The target is a NIPSNAP protein from Paraburkholderia.

Target sequence: MFYELRTYICTPGRLHAVAERFEHPVLGIFHELGIQTIGFWTTEADSKSELIYLLKWNSEAERAEKMGAFLKDPRWLEAKLSSERDGPIVESFSAKTLTPTTFSALR

Starting minibinder: SSAELSALGYKLLQLFEDGNYKEFMELLEKALKENGVSEKDFEKYKKKAAKYQKKKDKDKIIYLINEVLENMEELAKK

Computed backbone of the complex, before any changes:
């Protein structure tokens, strides 16, 4: 079991578009696939617009299977095409796998 | 460019959704040729597009558009 912290650095001025795409359809697809979402956050510190979210995985096999299914979902593919019709809305993406400490409330 | 490919994908989907199937096929074939897609892949995509369009299978059209854009993106890296 581990957590995955995912960070999108948004194209300037497009944070709302990224957040809207997560609200519809991405969260619904995650729910249907059984992907455990802990939270979604935004920040605009240091003149950067970011959307950050935390997922919980029981195993790497689960992550690979469910993220693989998400990336091939036609609702996701359609939303990506639509939201990016005037160009990309995400400049870069990063991910970190996290192991909770024994004192973390999220274990 | 990444922006041009995204705009192409969106336009292909809009043509299909609007029922402009002739224009859809014309734009698809033109884009495949202009972006240097192999003859083998061109024939594969053309056959798939015709089949899915005839059945009006939007989900498979979306899959096809994504596959085509990925092929073109890989070619552009070379």
């Amino acid at each position: 079991m581990f957590y995955e912290l995912r960070t999108y650095i948004c194209t300037p001025g497009r944070l709302h578009a990224v957040a809207e795409r997560f609200e519809h359809p991405v969260l619904g697809i995650f729910h249907e696939l059984g992907i455990q979402t802990i939270g979604f956050w935004t920040t605009e510190a240091d003149s950067k617009s970011e959307l950050i979210y935390l997922l919980k995985w029981n195993s790497e096999a689960e992550r690979a299977e469910k993220m693989g299914a998400f990336l091939k979902d036609p609702r996701w593919l359609e939303a990506k095409l639509s939201s990016e019709r005037d160009g990309p809305i995400v400049e870069s993406f990063s991910a970190k796998t996290l192991t909770p400490t024994t004192f973390s409330a999220l274990r | 460019s990444s922006a041009e490919l995204s705009a192409l994908g969106y336009k292909l989907l809009q043509l299909f959704e609007d029922g402009n199937y002739k224009e859809f096929m014309e734009l698809l074939e033109k884009a495949l040729k202009e972006n240097g897609v192999s003859e083998k892949d061109f024939e594969k995509y053309k056959k798939k597009a015709a089949k899915y369009q005839k059945k009006k299978d939007k989900d498979k059209i979306i899959y096809l558009i994504n596959e085509v854009l990925e092929n073109m993106e890989e070619l552009a890296k070379k």

Every structure and binding change here is computed from modelled interfaces, and none is measured.

## Design 1: G9Y and D59I

Are the binder swaps G9Y and D59I predicted to strengthen or weaken binding? They are predicted to weaken it greatly. In the starting design, G9 in helix 1 only grazes the target's L81, while D59 in helix 4 rests against the target's P74. The variant has no reliable bound structure. Tyrosine may crowd a space that suits glycine, but either swap could be responsible.

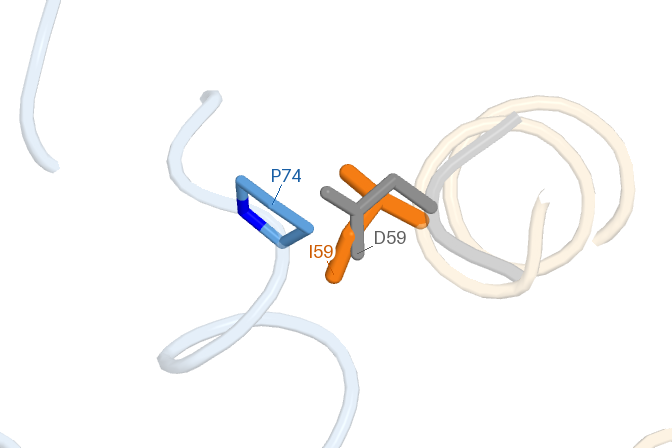
D59I near the target's P74, overlaid on the earlier pose, with the old side chain gray, the new one orange and target residues blue. Throughout, dashed lines are the polar contacts of just the one model drawn; the text follows the consensus of the predictions, so the two can differ.

## Design 2: K58N

Is there any binding benefit from K58N? None: it is a large predicted liability. The binder's K58, in helix 4, forms a salt bridge with the target's E78. Asparagine is shorter and uncharged, and with it the model finds no convincing way to dock the binder. The charge pair probably helps anchor the interface.

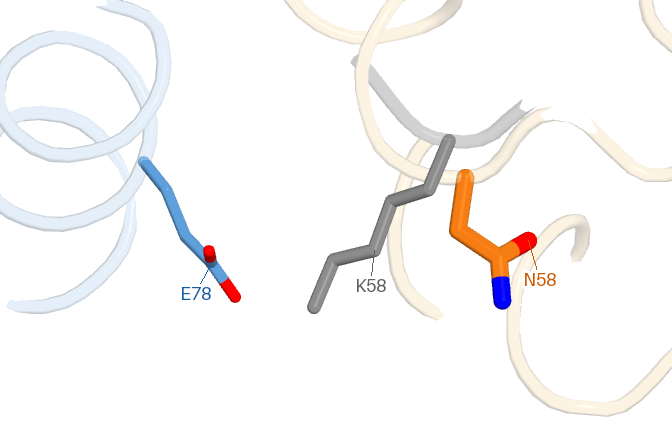
K58N near the target's E78, overlaid on the earlier pose.

## Design 3: K58E and D59P

How do K58E and D59P affect the thermodynamic favourability of binding? It goes down sharply in the prediction, and the binder's placement becomes uncertain. Glutamate would turn the attraction to the target's E78 into repulsion. Proline replaces the aspartate lying against the target's P74 and could distort helix 4. Both are plausible causes, and this design cannot separate them.

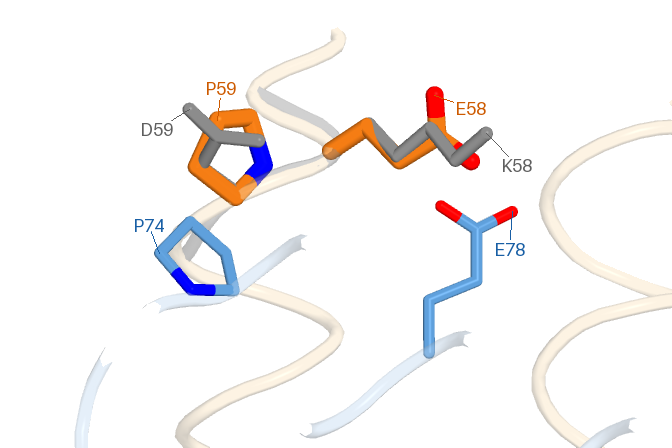
K58E and D59P near the target's P74 and E78, overlaid on the earlier pose.

## Design 4: S6D

In what direction, if any, would S6D move binding? Downward, the model predicts. The binder's S6, in helix 1, sits against the target's E84. Aspartate puts a negative charge close to that negative glutamate, so repulsion is the likely cost. The starting design remains the best design so far.

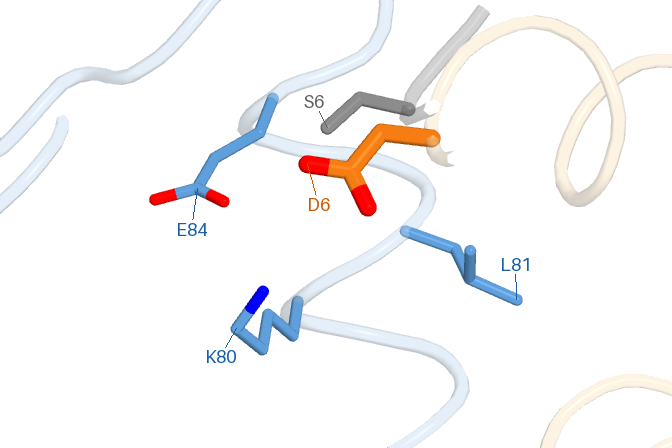
S6D with the target's K80, L81 and E84.

## Design 5: D59M and N66L

Is binding worse or better with D59M and N66L? It is predicted to be far worse. In helix 4, the original D59 meets the target's P74 and N66 meets its L77. Greasier side chains might seem natural partners for proline and leucine, yet no dependable complex emerges. The contacts do not reveal why, or which swap matters.

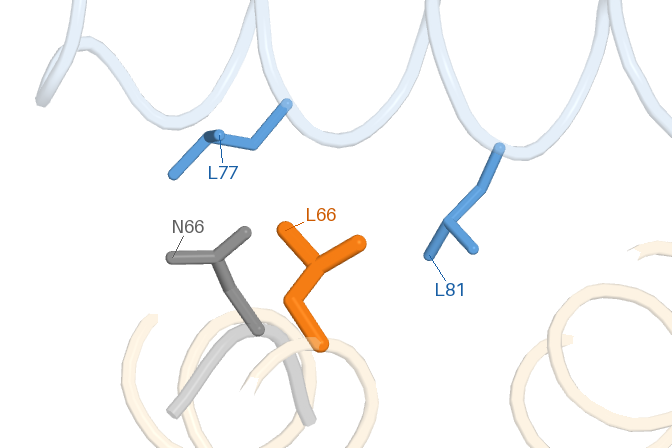
N66L with the target's L77 and L81.

## Design 6: K58Q

Is K58Q predicted to strengthen or weaken binding? It is predicted to weaken it severely, again leaving no trustworthy pose. Glutamine reaches farther than asparagine and can form hydrogen bonds, but it cannot replace the salt bridge to the target's E78. Together with K58N, this suggests that polarity alone is insufficient and the positive charge matters.

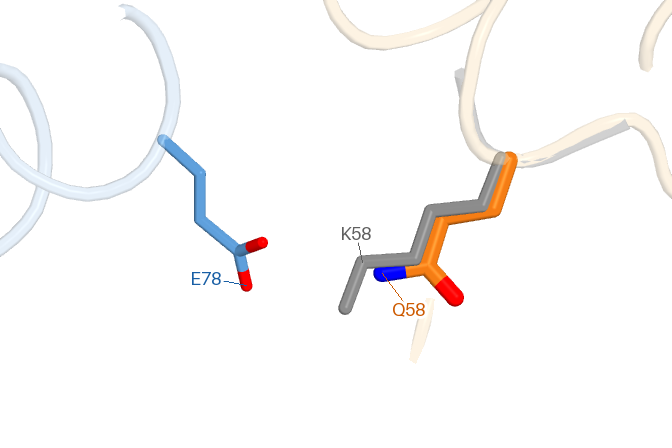
K58Q near the target's E78, overlaid on the earlier pose.

## Design 7: G9V and L13V

Do G9V and L13V bring any binding benefit? No, the predicted harm is large. In helix 1, G9 brushes the target's L81 and L13 leans on its E78. The model cannot place the variant with confidence. Valine adds bulk at position 9, shortens the reach of position 13 and favours helices less than leucine does. Any of these could contribute.

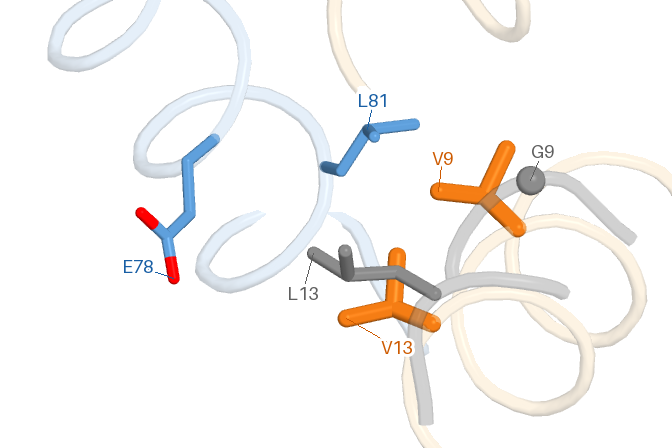
G9V and L13V near the target's E78 and L81, overlaid on the earlier pose.

## Design 8: A7K and I62V

What do A7K and I62V do to the thermodynamic favourability of binding? It is predicted to go up. In helix 1, A7 hardly reaches the target's R85, whereas K7 lies against its D86. Lysine suits that acidic neighbour, although no salt bridge is seen. In helix 4, the smaller V62 keeps isoleucine's contacts with the target's L77 and E78 but lets go of P74.

Elsewhere, the binder's S6 gains contact with the target's G87, and its L13 shifts from E78 to L81, a better chemical match for leucine. The binder may be settling a little differently, though neither swap can take the credit alone. Both carry forward in the best design so far.

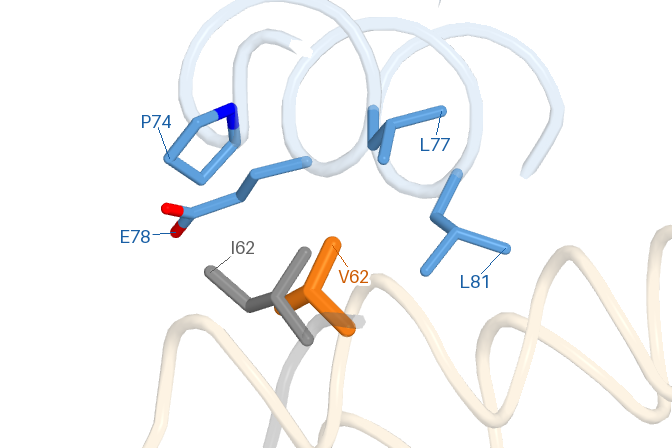
I62V with the target's P74, L77, E78 and L81.

## Design 9: D59A

Which way, if any, would D59A move binding? Predicted binding stays about where it is. Alanine touches the target's P74 just as aspartate does, while the binder's S6 loses its contact with G87. The acidic group at position 59 therefore seems dispensable, at least when the replacement is small. The swap is not kept.

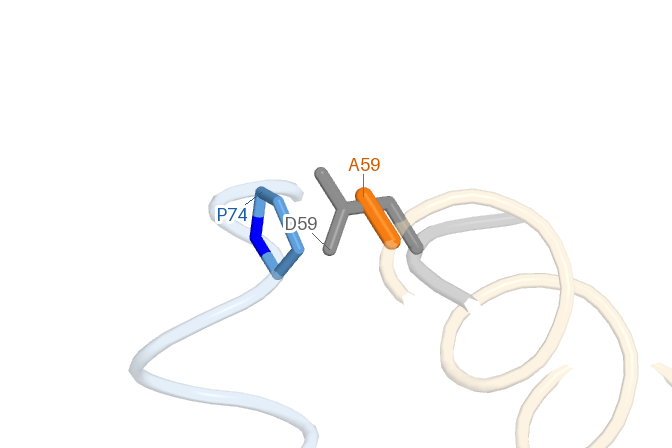
D59A with the target's P74.

## Design 10: Y63V

Is binding worse or better with Y63V? Better, according to the prediction. In the best design so far, Y63 in helix 4 lies against the target's K72 and L77. Valine gives up K72 and keeps L77. A compact hydrophobic group may fit that leucine more comfortably than a large ring, but the contacts alone do not explain the gain. Y63V joins A7K and I62V in the best design so far.

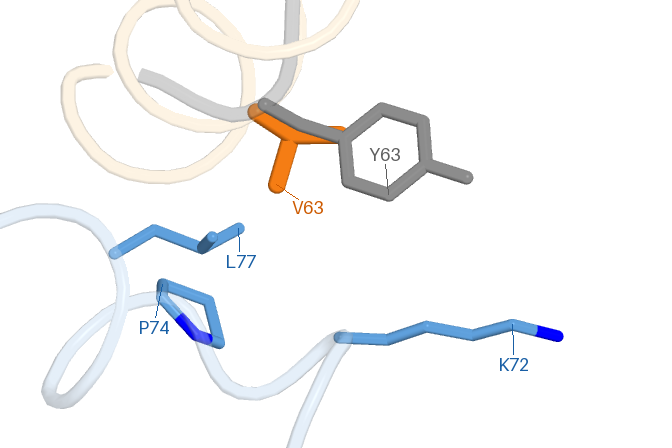
Y63V with the target's K72, P74 and L77.

## Design 11: N66E

Is N66E predicted to strengthen or weaken binding? It is predicted to weaken it. Like asparagine, glutamate at this helix 4 position touches the target's L77, and it adds a salt bridge to the target's K80. Holding a charge beside a leucine may cost more than the bridge returns. A new contact does not guarantee a better design.

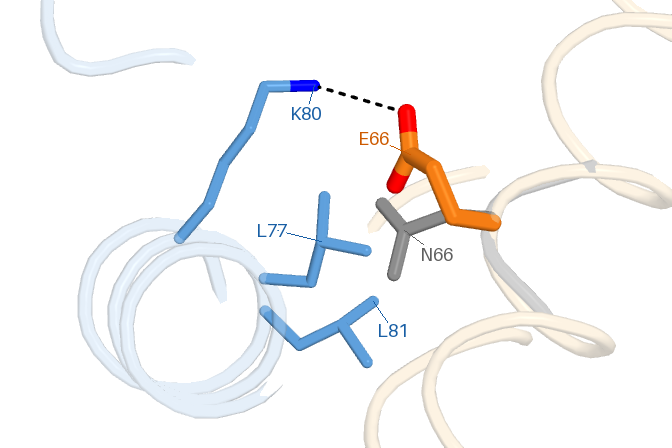
N66E with the target's L77, K80 and L81.

## Design 12: V62A

Is there any binding benefit from V62A? None, and the predicted loss is large. Valine touches the target's L77 and E78, but alanine keeps only E78. The binder's N66 now meets L81, and its D59 comes close to the like-charged E78. Position 62 apparently needs enough hydrophobic bulk to reach L77, and the added repulsion may deepen the loss.

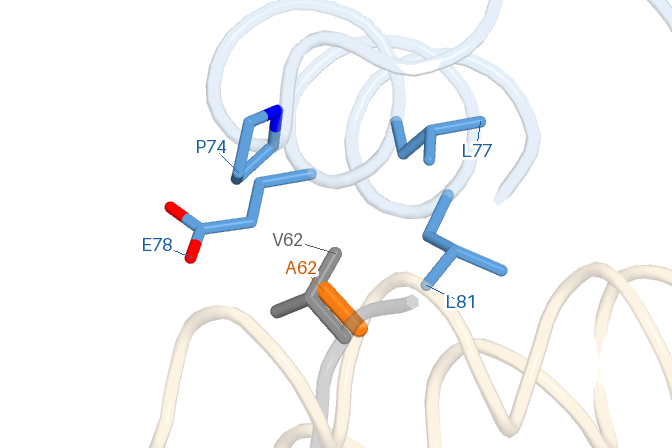
V62A with the target's P74, L77, E78 and L81.

## Design 13: L13F and L69Q

How is the thermodynamic favourability of binding affected by L13F and L69Q? It is essentially unaffected in the model. In helix 1, F13 keeps leucine's contact with the target's L81 and also reaches E78. In helix 4, position 69 only skims L81, whether it holds leucine or glutamine. There seems to be room for the ring, but the pair offers no advantage and is not kept.

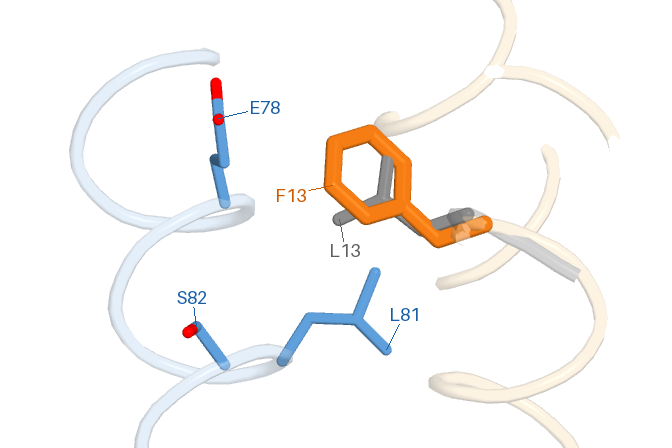
L13F with the target's E78, L81 and S82.

## Design 14: A49G and N66S

In what direction, if any, would A49G and N66S move binding? In neither: predicted binding holds roughly steady. Position 49, in helix 3, has no consistent contact with the target before or after. S66 preserves asparagine's contact with the target's L77, suggesting that another small, neutral, polar residue can serve here. Neither swap carries forward.

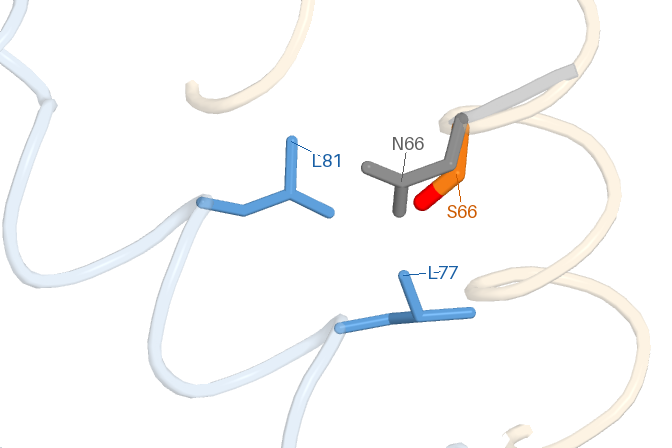
N66S with the target's L77 and L81.

## Design 15: S2M and N66F

Is binding worse or better with S2M and N66F? Much worse, by prediction. S2, near the start of helix 1, rests on the target's P88, while M2 makes no lasting contact. F66 extends beyond the target's L77 to K80 and L81. Meanwhile, the binder's S6 loses E84 and G87, and its I65 loses L81. The ring may wedge the binder out of position, although methionine could share the blame.

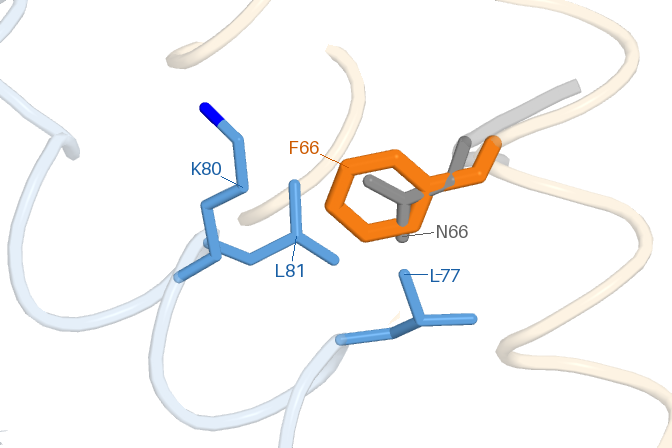
N66F with the target's L77, K80 and L81.

## Design 16: S2A and S38K

Are S2A and S38K predicted to strengthen or weaken binding? Neither; predicted binding stays about the same. Alanine keeps serine's contact with the target's P88, so the hydroxyl appears unnecessary. Position 38 lies in a binder loop and does not engage the target steadily with either side chain. These swaps are not kept.

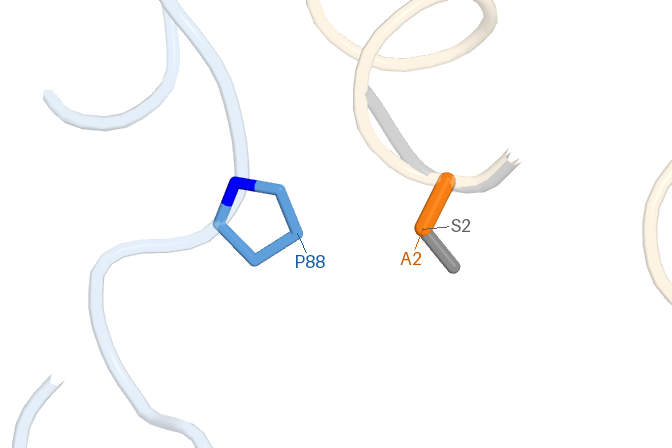
S2A with the target's P88.

## What this target wants

The best design overall is design 10, carrying A7K, I62V and Y63V. Its modelled interface is confident, and its predicted binding is far better than that of the starting design.

Final sequence: SSAELSKLGYKLLQLFEDGNYKEFMELLEKALKENGVSEKDFEKYKKKAAKYQKKKDKDKIVVLINEVLENMEELAKK

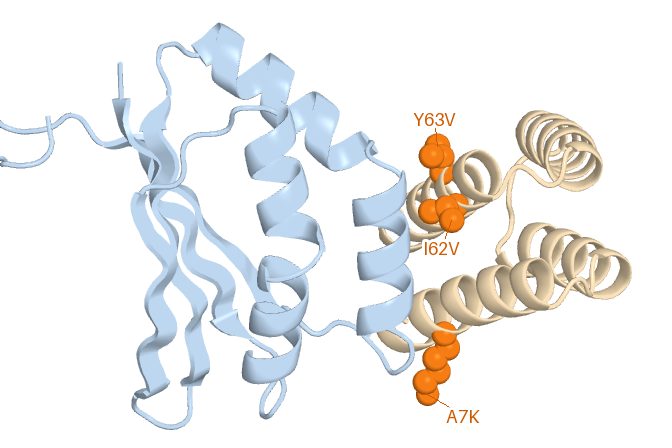
The final complex, with the target pale blue, the binder pale orange and side chains that differ from the start shown as orange spheres.

The predictions favour a binder whose helix 4 combines a charge pair with compact hydrophobic packing. Position 58 needs its lysine opposite the target's E78, since both neutral replacements are very costly. Valines at 62 and 63 suit the target's L77, but alanine at 62 appears too small. The binder's I65 and L13 cover the target's L81. Position 59 accepts aspartate or alanine against P74, and position 66 does best with small, neutral asparagine or serine.

Along helix 1, the favoured design has small residues at 2 and 6 against the target's P88, E84 and G87, with lysine at 7 beside D86. Its Y10 rests on the target's S82 and R85, and its E17 remains near the like-charged E78, but neither is tested by a swap.

The predictions argue against removing the charge at 58 or placing an acid at 6 or 66. They also suggest caution with larger side chains at 2, 9, 59 and 66, although that evidence comes mostly from paired swaps. Overall, they favour a close fit with well-placed charges over simply adding contacts.